# Mutations in a nanobody against a Bacteroidota CHRD domain-containing protein

Target, a CHRD domain-containing protein from Bacteroidota (possibly a single domain of it): MHKNFLLLPLLALLLAFTACEKEEYTISEPESQSFKTNDLAKAHKTKDRYVADLMSLNNSGVMGQAILTLEDGMLTVHIEASGMVPNVAHAQHIHGHTDSPRASVCPPPAADTNDDGMISVAEGVPFYGGILLALTPFPVADADGNIDYTNTFEYTGDLGQLQKRVIVLHGGNFDGEFIPSLPVACGKISVKK

Starting nanobody (VHH), numbered sequentially along the chain: EVQLVESGGGLVQAGGSLRLSCAASGFIPSRNIFTWYRQAPGKEREWVAAITGRGKTAYADSVKGRFTISRDNSKNTVYLQMNSLKPEDTAVYYCNVWIILDDLGVKQYWGQGTQVTVSS

Predicted complex (target, then binder):
């Protein structure tokens, strides 16, 4: 009797084993989204307002506020912040969890898993989740380290309930080097009357 | 492959205590975060507590001062000591581990959960 039949069960087992690792992902910028508003238009005929107070991460000194307005399937995001590294573009995102229904939180100081003195993007993911919307075009901070950003996006079901999301600002200095991905501020989005 | 199994749930009266365990099998790299989440009926899952491979801890405000997360690396097990329990703590408690692969990459595993019921 040849051993060829014993290999088929082992191969099938290996294939089933690899299917169990579905939650590995690299944090990346989502594609720019251009949507039709018809799926959500009726749900958003009223004007809803949200606020996020942006508090410093990684001792960046960044502070600010976001105001979000949802009206007629369109999301307008206004961000003012100070303490940004001057004269460079700063990535900024709405973050959330997509693997199970849960609200995001901003990462606690303990999230620094290797004690290198910073919370990396990956170390923040357990708390704020992945990128749901890139708030483009990314603003360039002025010479005083300030941003004043406004843009309007199509609102999609992928964002879900905004009060379950956080806003993260990126780009800061660490050990004498500008790190474009470094989380520098985070704020949980809450409903505003 | 990592597998997580929660235990220690049950029925307890308000003011009581329970200790949950999360036994991990498989290799867990040193850069990790074990996290407890909970989900009450009809509610979304919420973060409760976290502990890193180096033993740093963090807690949600709703449990701070009442719950303590700890780990025993020799047993590959994480614990959640829950004291001064309230009916609002009633939920299925899930263990999770986040493995930090690099500055941008993560991987996570979930346990199946253990029920905690706090009676008034």
């Amino acid at each position: 009797m040849h051993k060829n039949f014993l290999l088929l069960p082992l191969l099938a087992l290996l294939l089933a084993f690899t299917a169990c690792e579905k939650e590995e992902y690299t944090i990346s910028e989502p594609e720019s989204q251009s949507f039709k508003t018809n799926d959500l238009a009726k749900a958003h005929k009223t004007k809803d307002r949200y606020v996020a107070d942006l508090m410093s991460l990684n001792n960046s000194g960044v502070m600010g506020q976001a105001i979000l307005t949802l009206e007629d399937g369109m999301l307008t995001v206004h961000i003012e912040a100070s303490g940004m590294v001057p004269n460079v573009a700063h990535a900024q995102h709405i973050h959330g969890h997509t693997d199970s229904p849960r609200a995001s939180v901003c990462p606690p100081p303990a999230a620094d898993t290797n004690d290198d003195g910073m919370i990396s993007v990956a170390e923040g993911v357990p708390f704020y989740g992945g990128i749901l919307l890139a708030l483009t075009p990314f603003p360039v901070a002025d010479a005083d380290g300030n941003i004043d950003y406004t843009n309007t996006f199509e609102y999609t079901g992928d964002l879900g309930q905004l009060q379950k999301r956080v806003i993260v600002l990126h780009g800061g200095n660490f050990d004498g080097e500008f790190i474009p991905s470094l989380p520098v501020a985070c704020g949980k989005i809450s409903v505003k009357k | 492959e990592v597998q997580l199994v929660e235990s220690g749930g049950g029925l307890v009266q308000a003011g009581g205590s329970l200790r949950l365990s999360c036994a991990a099998s498989g290799f867990i790299p040193s850069r990790n975060i074990f996290t407890w989440y909970r989900q009450a009926p009809g509610k979304e899952r919420e973060w409760v507590a976290a502990i890193t491979g180096r033993g740093k801890t963090a807690y949600a405000d709703s449990v701070k001062g009442r719950f303590t997360i700890s780990r025993d690396n020799s047993k590959n097990t994480v614990y959640l000591q829950m004291n001064s329990l309230k009916p609002e703590d009633t939920a299925v408690y899930y263990c999770n581990v986040w493995i930090i692969l690099d500055d941008l990459g993560v991987k996570q595993y979930w346990g199946q959960g253990t029920q905690v019921t706090v009676s008034s």

All structures and outcomes here are computed predictions, with no measured affinity behind them.

Variant 1. The nanobody is mutated from N to F at position 32 (CDR1), T to I at 52 (CDR2) and L to F at 101 (CDR3). Predicted affinity is lower than for the starting design, which remains the running best. Originally T52 rests against target T113, N32 only grazes that residue, and L101 has no stable partner. The variant yields no reliable pose, so crowding near T113 by the larger side chains is only a possibility.

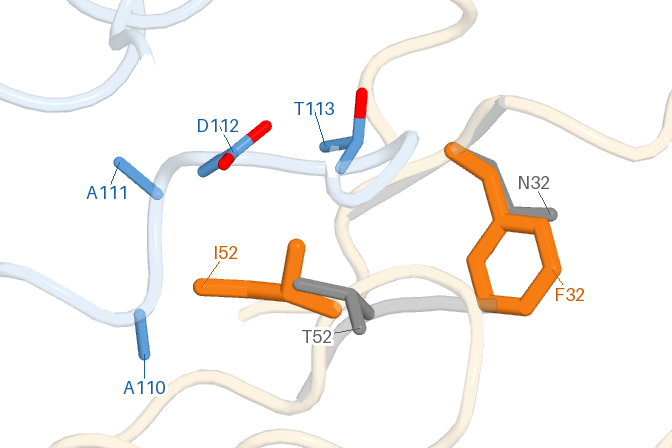
T to I at 52 and N to F at 32, overlaid on the earlier pose beside target A110 to T113, with old side chains gray, new ones orange and target residues blue. Throughout, dashed lines are the polar contacts of just the one model drawn; a bond that most other predictions lack is treated as absent in the text.

Variant 2. The mutations are K to L at position 56 (CDR2), with D to P at 103 and K to F at 107 (CDR3). This set scores below the running best in the prediction and cannot be placed confidently on the target. Leucine cannot reproduce the salt bridge from K56 to target D115. Proline lacks an amide hydrogen and may disturb the main-chain hydrogen bond from D103 to target A122. K107 has no steady contact to lose.

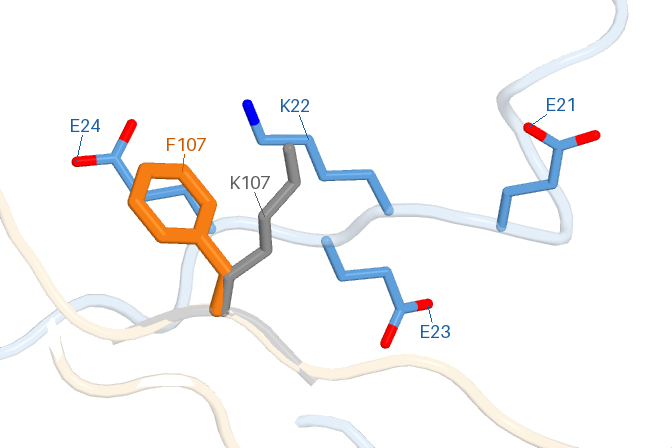
K to F at 107, with target E21, K22, E23 and E24.

Variant 3. R to S at position 31 and I to M at 33 (CDR1) accompany I to Y at 100 (CDR3). The variant comes out far behind in the prediction. In the running best, R31 hydrogen-bonds to target T113, lies against N114 and pairs with E123, a reach that serine lacks. I33 sits against target T113 and F127, and I100 against A122 and E123. With no dependable new pose, the lost charge and the reshaped packing are both plausible causes.

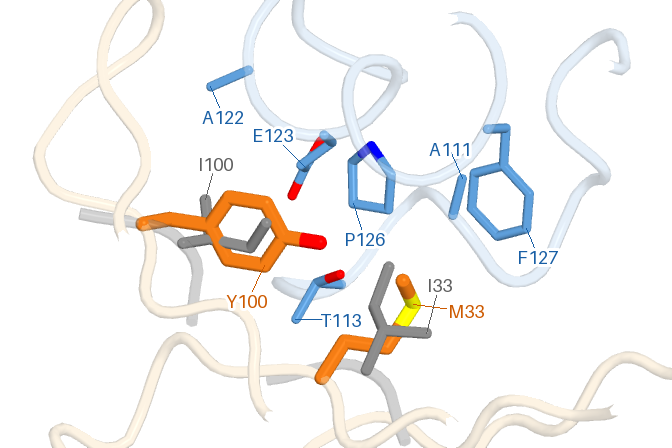
I to Y at 100 and I to M at 33, with target T113, A122, E123, P126 and F127.

Variant 4. With R to Y at position 31, R to K at 54 (CDR2) and D to V at 103, predicted affinity is much lower, and the binding mode is uncertain. Tyrosine cannot replace the salt bridge from R31 to target E123. R54 bonds to the backbone of target T113 and pairs with D115; lysine keeps its charge but not its geometry. Valine's branching could strain the loop where D103 meets target A122. These possible effects cannot be separated.

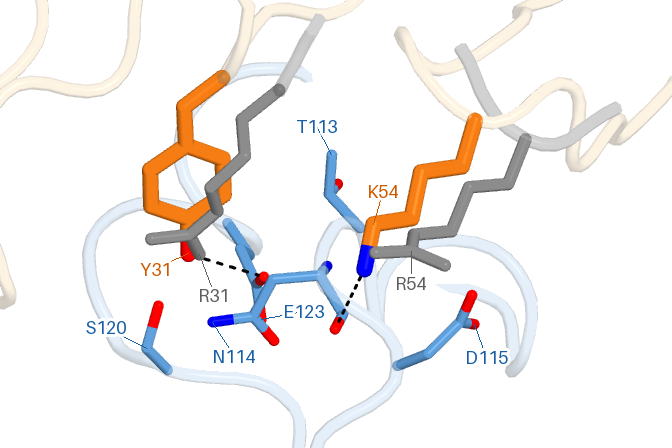
R to Y at 31 and R to K at 54, with target T113, N114, D115 and E123.

Variant 5. Three mutations fall in CDR3: W to M at position 98, K to E at 107 and Y to H at 109. The computed result scores far below the running best, without a credible pose. Of the original residues, only W98 holds steady contacts, covering target V125 and P126. Losing its broad ring is a likely cost, although an added negative charge may also suit this acidic surface poorly.

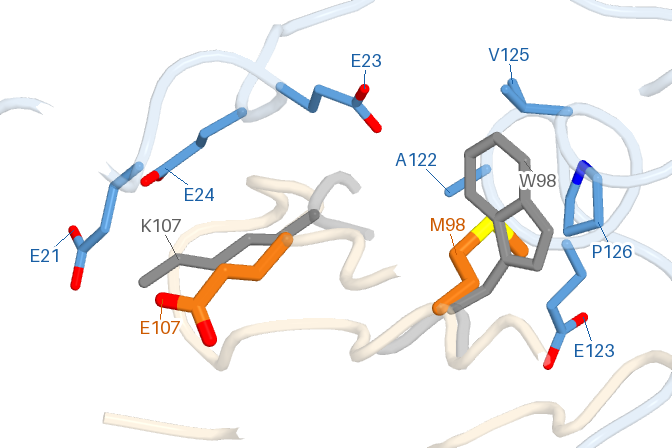
W to M at 98 and K to E at 107, overlaid on the earlier pose with target E23, E24, V125 and P126.

Variant 6. The mutations are T to S at position 52, V to A at 106 (CDR3) and K to R at 107. Predicted affinity is much higher, and this variant becomes the running best. S52 still leans on target T113. A106 gives up valine's packing on target A122 and V125, merely brushing A122, and R107 has no stable partner. Hydrogen bonds appear elsewhere: framework Y37 to target R102, framework W110 to target D99, and the D103 main chain to that of target V121. Smaller side chains may let the nanobody settle more closely, but no single mutation can be credited.

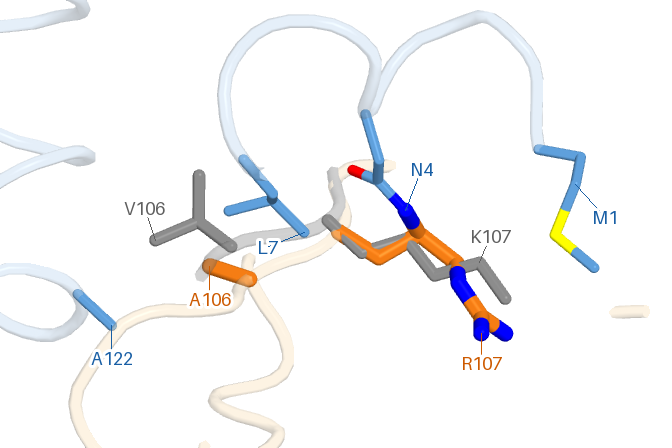
V to A at 106 and K to R at 107, with the old binder overlaid on the new pose and target M1, N4, L7 and A122 drawn.

Variant 7. CDR3 is changed from D to G at position 103, G to A at 105 and A to F at 106. It falls far behind the running best in the prediction, and no pose is well supported. Before mutation, D103 lies against target S120 and makes main-chain bonds to V121 and A122, while G105 and A106 only skim A122. Glycine may loosen the loop, and phenylalanine may be too large at 106.

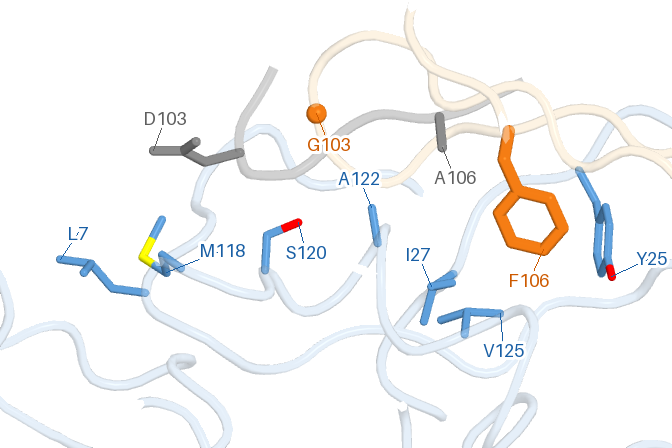
A to F at 106 and D to G at 103, with target Y25, S120, A122 and V125.

Variant 8. G to S at position 53 and R to A at 54, both in CDR2, give higher predicted affinity and are carried forward. The salt bridge from R54 to target D115 goes, as does the bond from D103 to target V121. In exchange, S53 hydrogen-bonds to the backbone of target T113 where glycine had no lasting contact, and A54 bonds to T113 main chain to main chain. S52 gains a bond to the backbone of target A110, and I33 reaches target P126. Close backbone bonding appears to be worth more here than a long, flexible charged side chain.

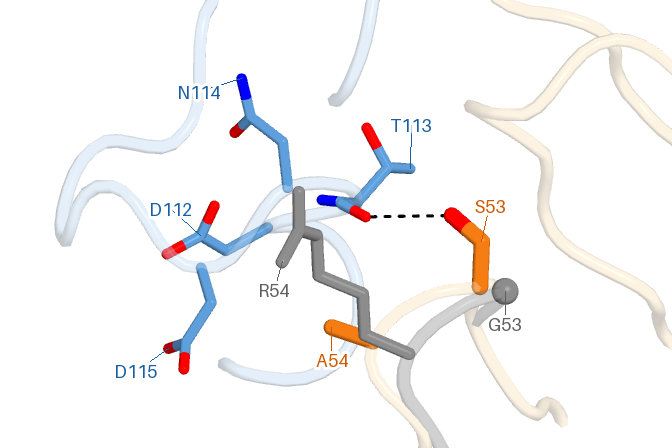
R to A at 54 and G to S at 53, with the old binder overlaid on the new pose beside target D112 to D115.

Variant 9. The mutations are S to G at position 53, A to S at 54 and Q to E at 108 (CDR3). The variant scores below the running best in the prediction. Its pose shifts, S54 bonds to target D115, and E108 trades glutamine's bonds to target E23 and D99 for a salt bridge with R102. Positions 53 and 54 release target T113, and the bonds from S52 to target A110 and W110 to target D99 vanish. The new polar contacts seem not to repay these losses.

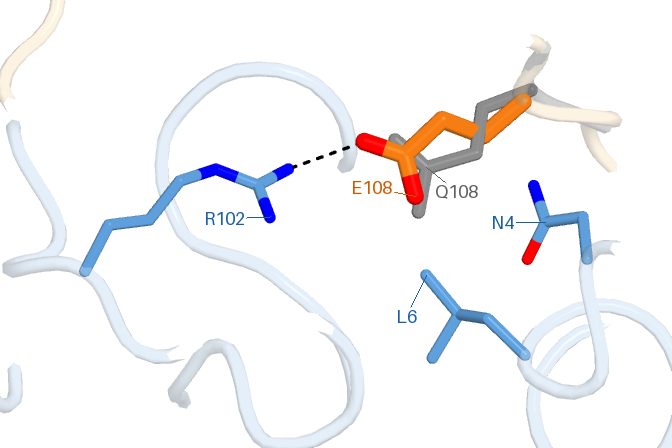
Q to E at 108, with the old binder overlaid on the new pose and target N4, L6 and R102 drawn.

Variant 10. Combining N to T at position 32, G to R at 55 (CDR2) and G to S at 105, this variant comes out ahead in the prediction and becomes the running best. T32 touches target T113 as lightly as asparagine does, and R55 finds no steady partner. S105 now rests on target T26, whereas glycine only brushes Y25 and A122, and L101 gains contact with target E24. Better seating of CDR3 along this target segment may explain the gain, though no mutation is tested alone.

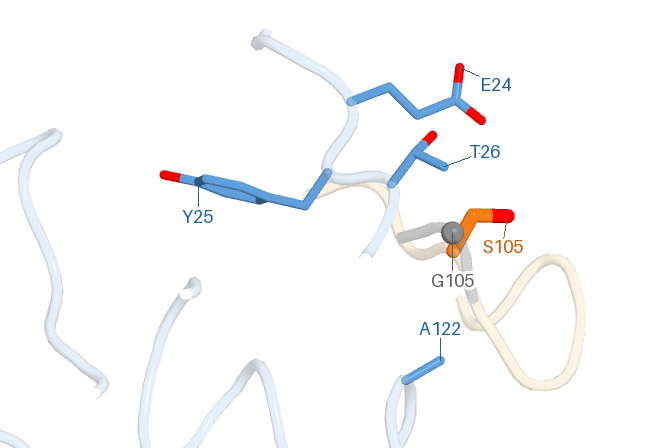
G to S at 105, with target E24, Y25, T26 and A122.

Variant 11. D to F at position 102 (CDR3) and S to L at 105 leave predicted affinity far lower. F102, like the aspartate, hardly reaches target A122. L105 loses serine's contact with target T26, and L101 leaves target E24, although L104 picks up target V121. The added hydrophobic bulk finds little to bury against and seems to draw CDR3 away from target E24 to T26.

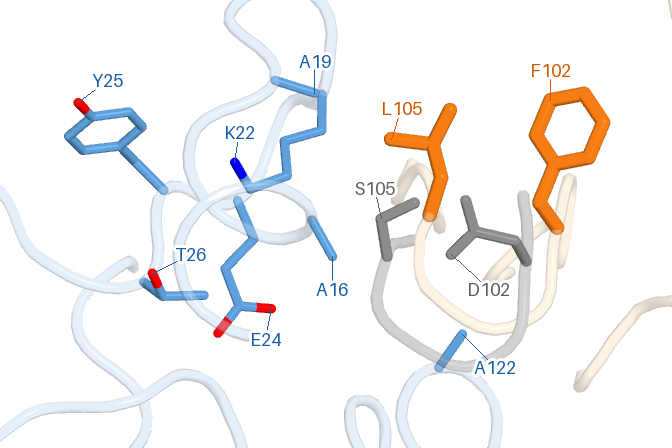
S to L at 105 and D to F at 102, with target E24, Y25, T26 and A122.

Variant 12. The mutations are S to A at position 53, D to G at 103 and R to Y at 107. Together they score far below the running best in the prediction. A53 has no hydroxyl to bond to target T113, and the bonds from S52 to target A110 and A54 to T113 also go. G103 keeps the main-chain bond to target A122 but leaves S120. Y107 forfeits the salt bridge that R107 makes with target E24 in the running best, and L101 loses E24 too. Both CDR2 and CDR3 thus appear less well anchored.

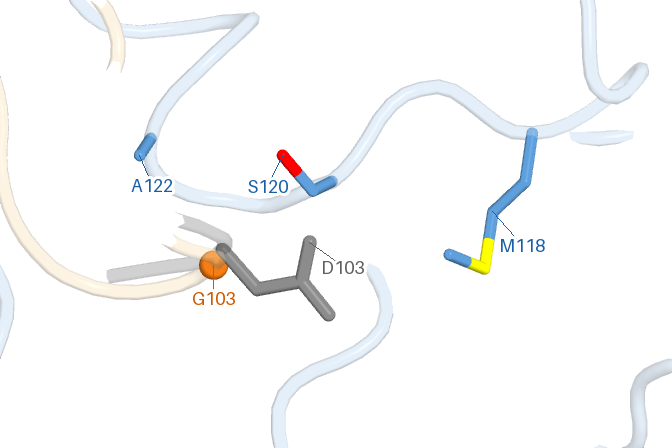
D to G at 103, with target M118, S120 and A122.

Variant 13. R to Y at position 31, D to L at 103 and R to K at 107 come out behind in the prediction. Y31 still lies against target N114 but loses the hydrogen bond to T113 and the salt bridge to E123. L103 retains the backbone bond to target A122 without the S120 contact. K107 touches target E24 but forms no salt bridge. Weaker pairing with the target's glutamates is a reasonable explanation.

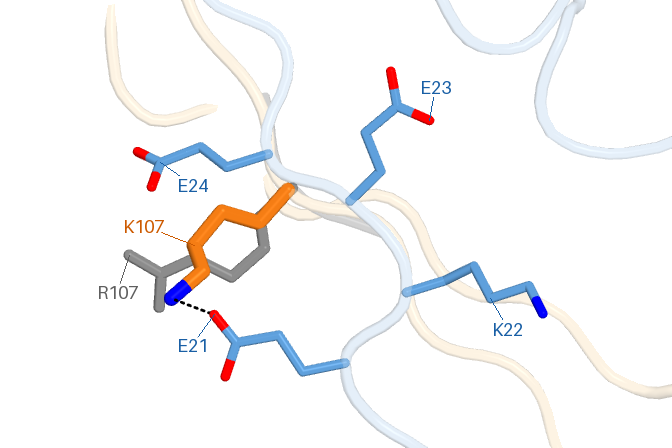
R to K at 107, with target E21, K22, E23 and E24.

Variant 14. For I to Y at position 33 with I to L at 100, predicted affinity is much lower. In the running best, I33 nestles among target A111, T113, P126 and F127, and I100 lies on A122 and E123. No trustworthy pose emerges for the variant. Tyrosine may overfill the space at 33, though leucine's different branching at 100 could also contribute.

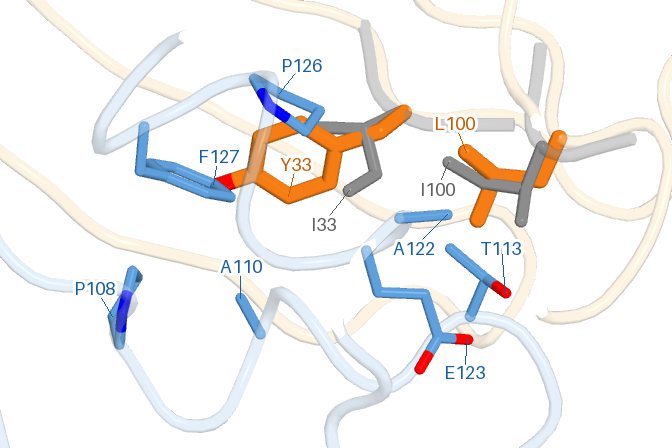
I to Y at 33 and I to L at 100, overlaid on the earlier pose with target T113, A122, E123, P126 and F127.

Variant 15. CDR2 is mutated from K to Y at position 56 and T to I at 57, and the prediction puts it far behind the running best. Y56 spreads over target P109, A110, D112 and D115 and hydrogen-bonds to D115, but lysine's salt bridges to D112 and D115 are gone. Position 57 only grazes target A110 in either form. I33 loses target P126, and the bonds from S52 to target A110 and W110 to target D99 break. Charge seems to matter more than contact area at 56.

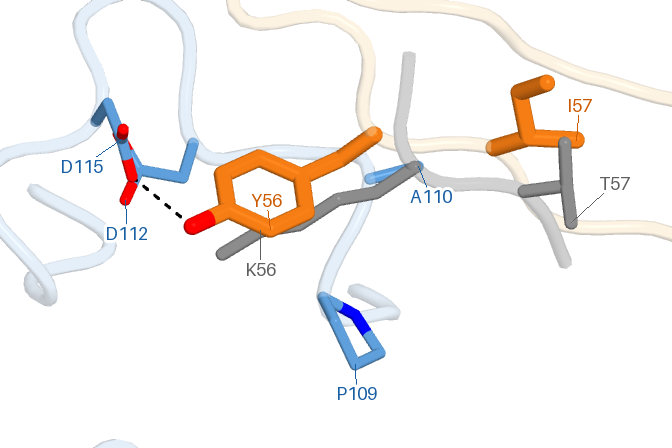
K to Y at 56 and T to I at 57, with target P109, A110, D112 and D115.

The best design overall is variant 10, which includes the mutations of variants 6 and 8. Its modelled interface is confident, and its predicted affinity is much higher than that of the start.

Final sequence: EVQLVESGGGLVQAGGSLRLSCAASGFIPSRTIFTWYRQAPGKEREWVAAISSARKTAYADSVKGRFTISRDNSKNTVYLQMNSLKPEDTAVYYCNVWIILDDLSARQYWGQGTQVTVSS

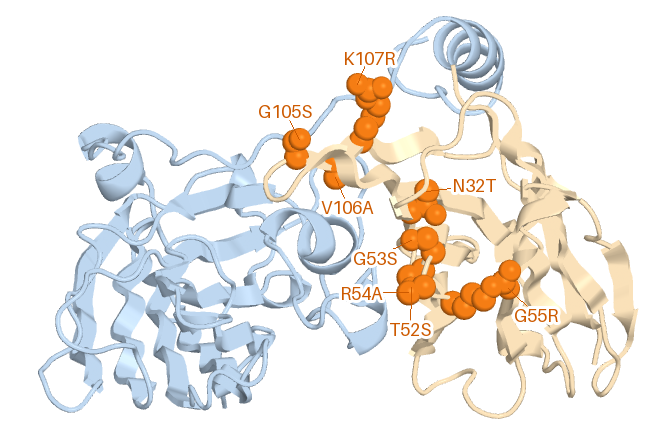
The final complex, with the target pale blue, the binder pale orange and side chains that differ from the start as orange spheres.

Because every variant combines mutations, the preferences at individual positions are inferences. The predictions favor positive side chains facing the target's acidic residues: nanobody R31 at E123, K56 at D112 and D115, and R107 at E24. They favor small residues in CDR2, where S52, S53 and A54 bond to the target backbone at A110 and T113. Nonpolar packing comes from nanobody I33, W47, A50 and W98 around target V125, P126 and F127, and from I100 on target A122 and E123.

In CDR3, the favored arrangement keeps D103 against target S120 and A122, with small residues at 105 and 106. S105 rests on target T26, while the main chains of L104 and A106 bond to target I27 and Y25. Nanobody Q108 and framework W110 bond to target D99, and framework Y37, E44 and R45 engage target R102, K164 and P101, respectively.

The predictions argue against bulky replacements at nanobody positions 33, 105 and 106, and against replacing W98, I100 or D103. They also disfavor removing the hydroxyl at 53 or trading the positive charges at 31, 56 and 107 for aromatic rings.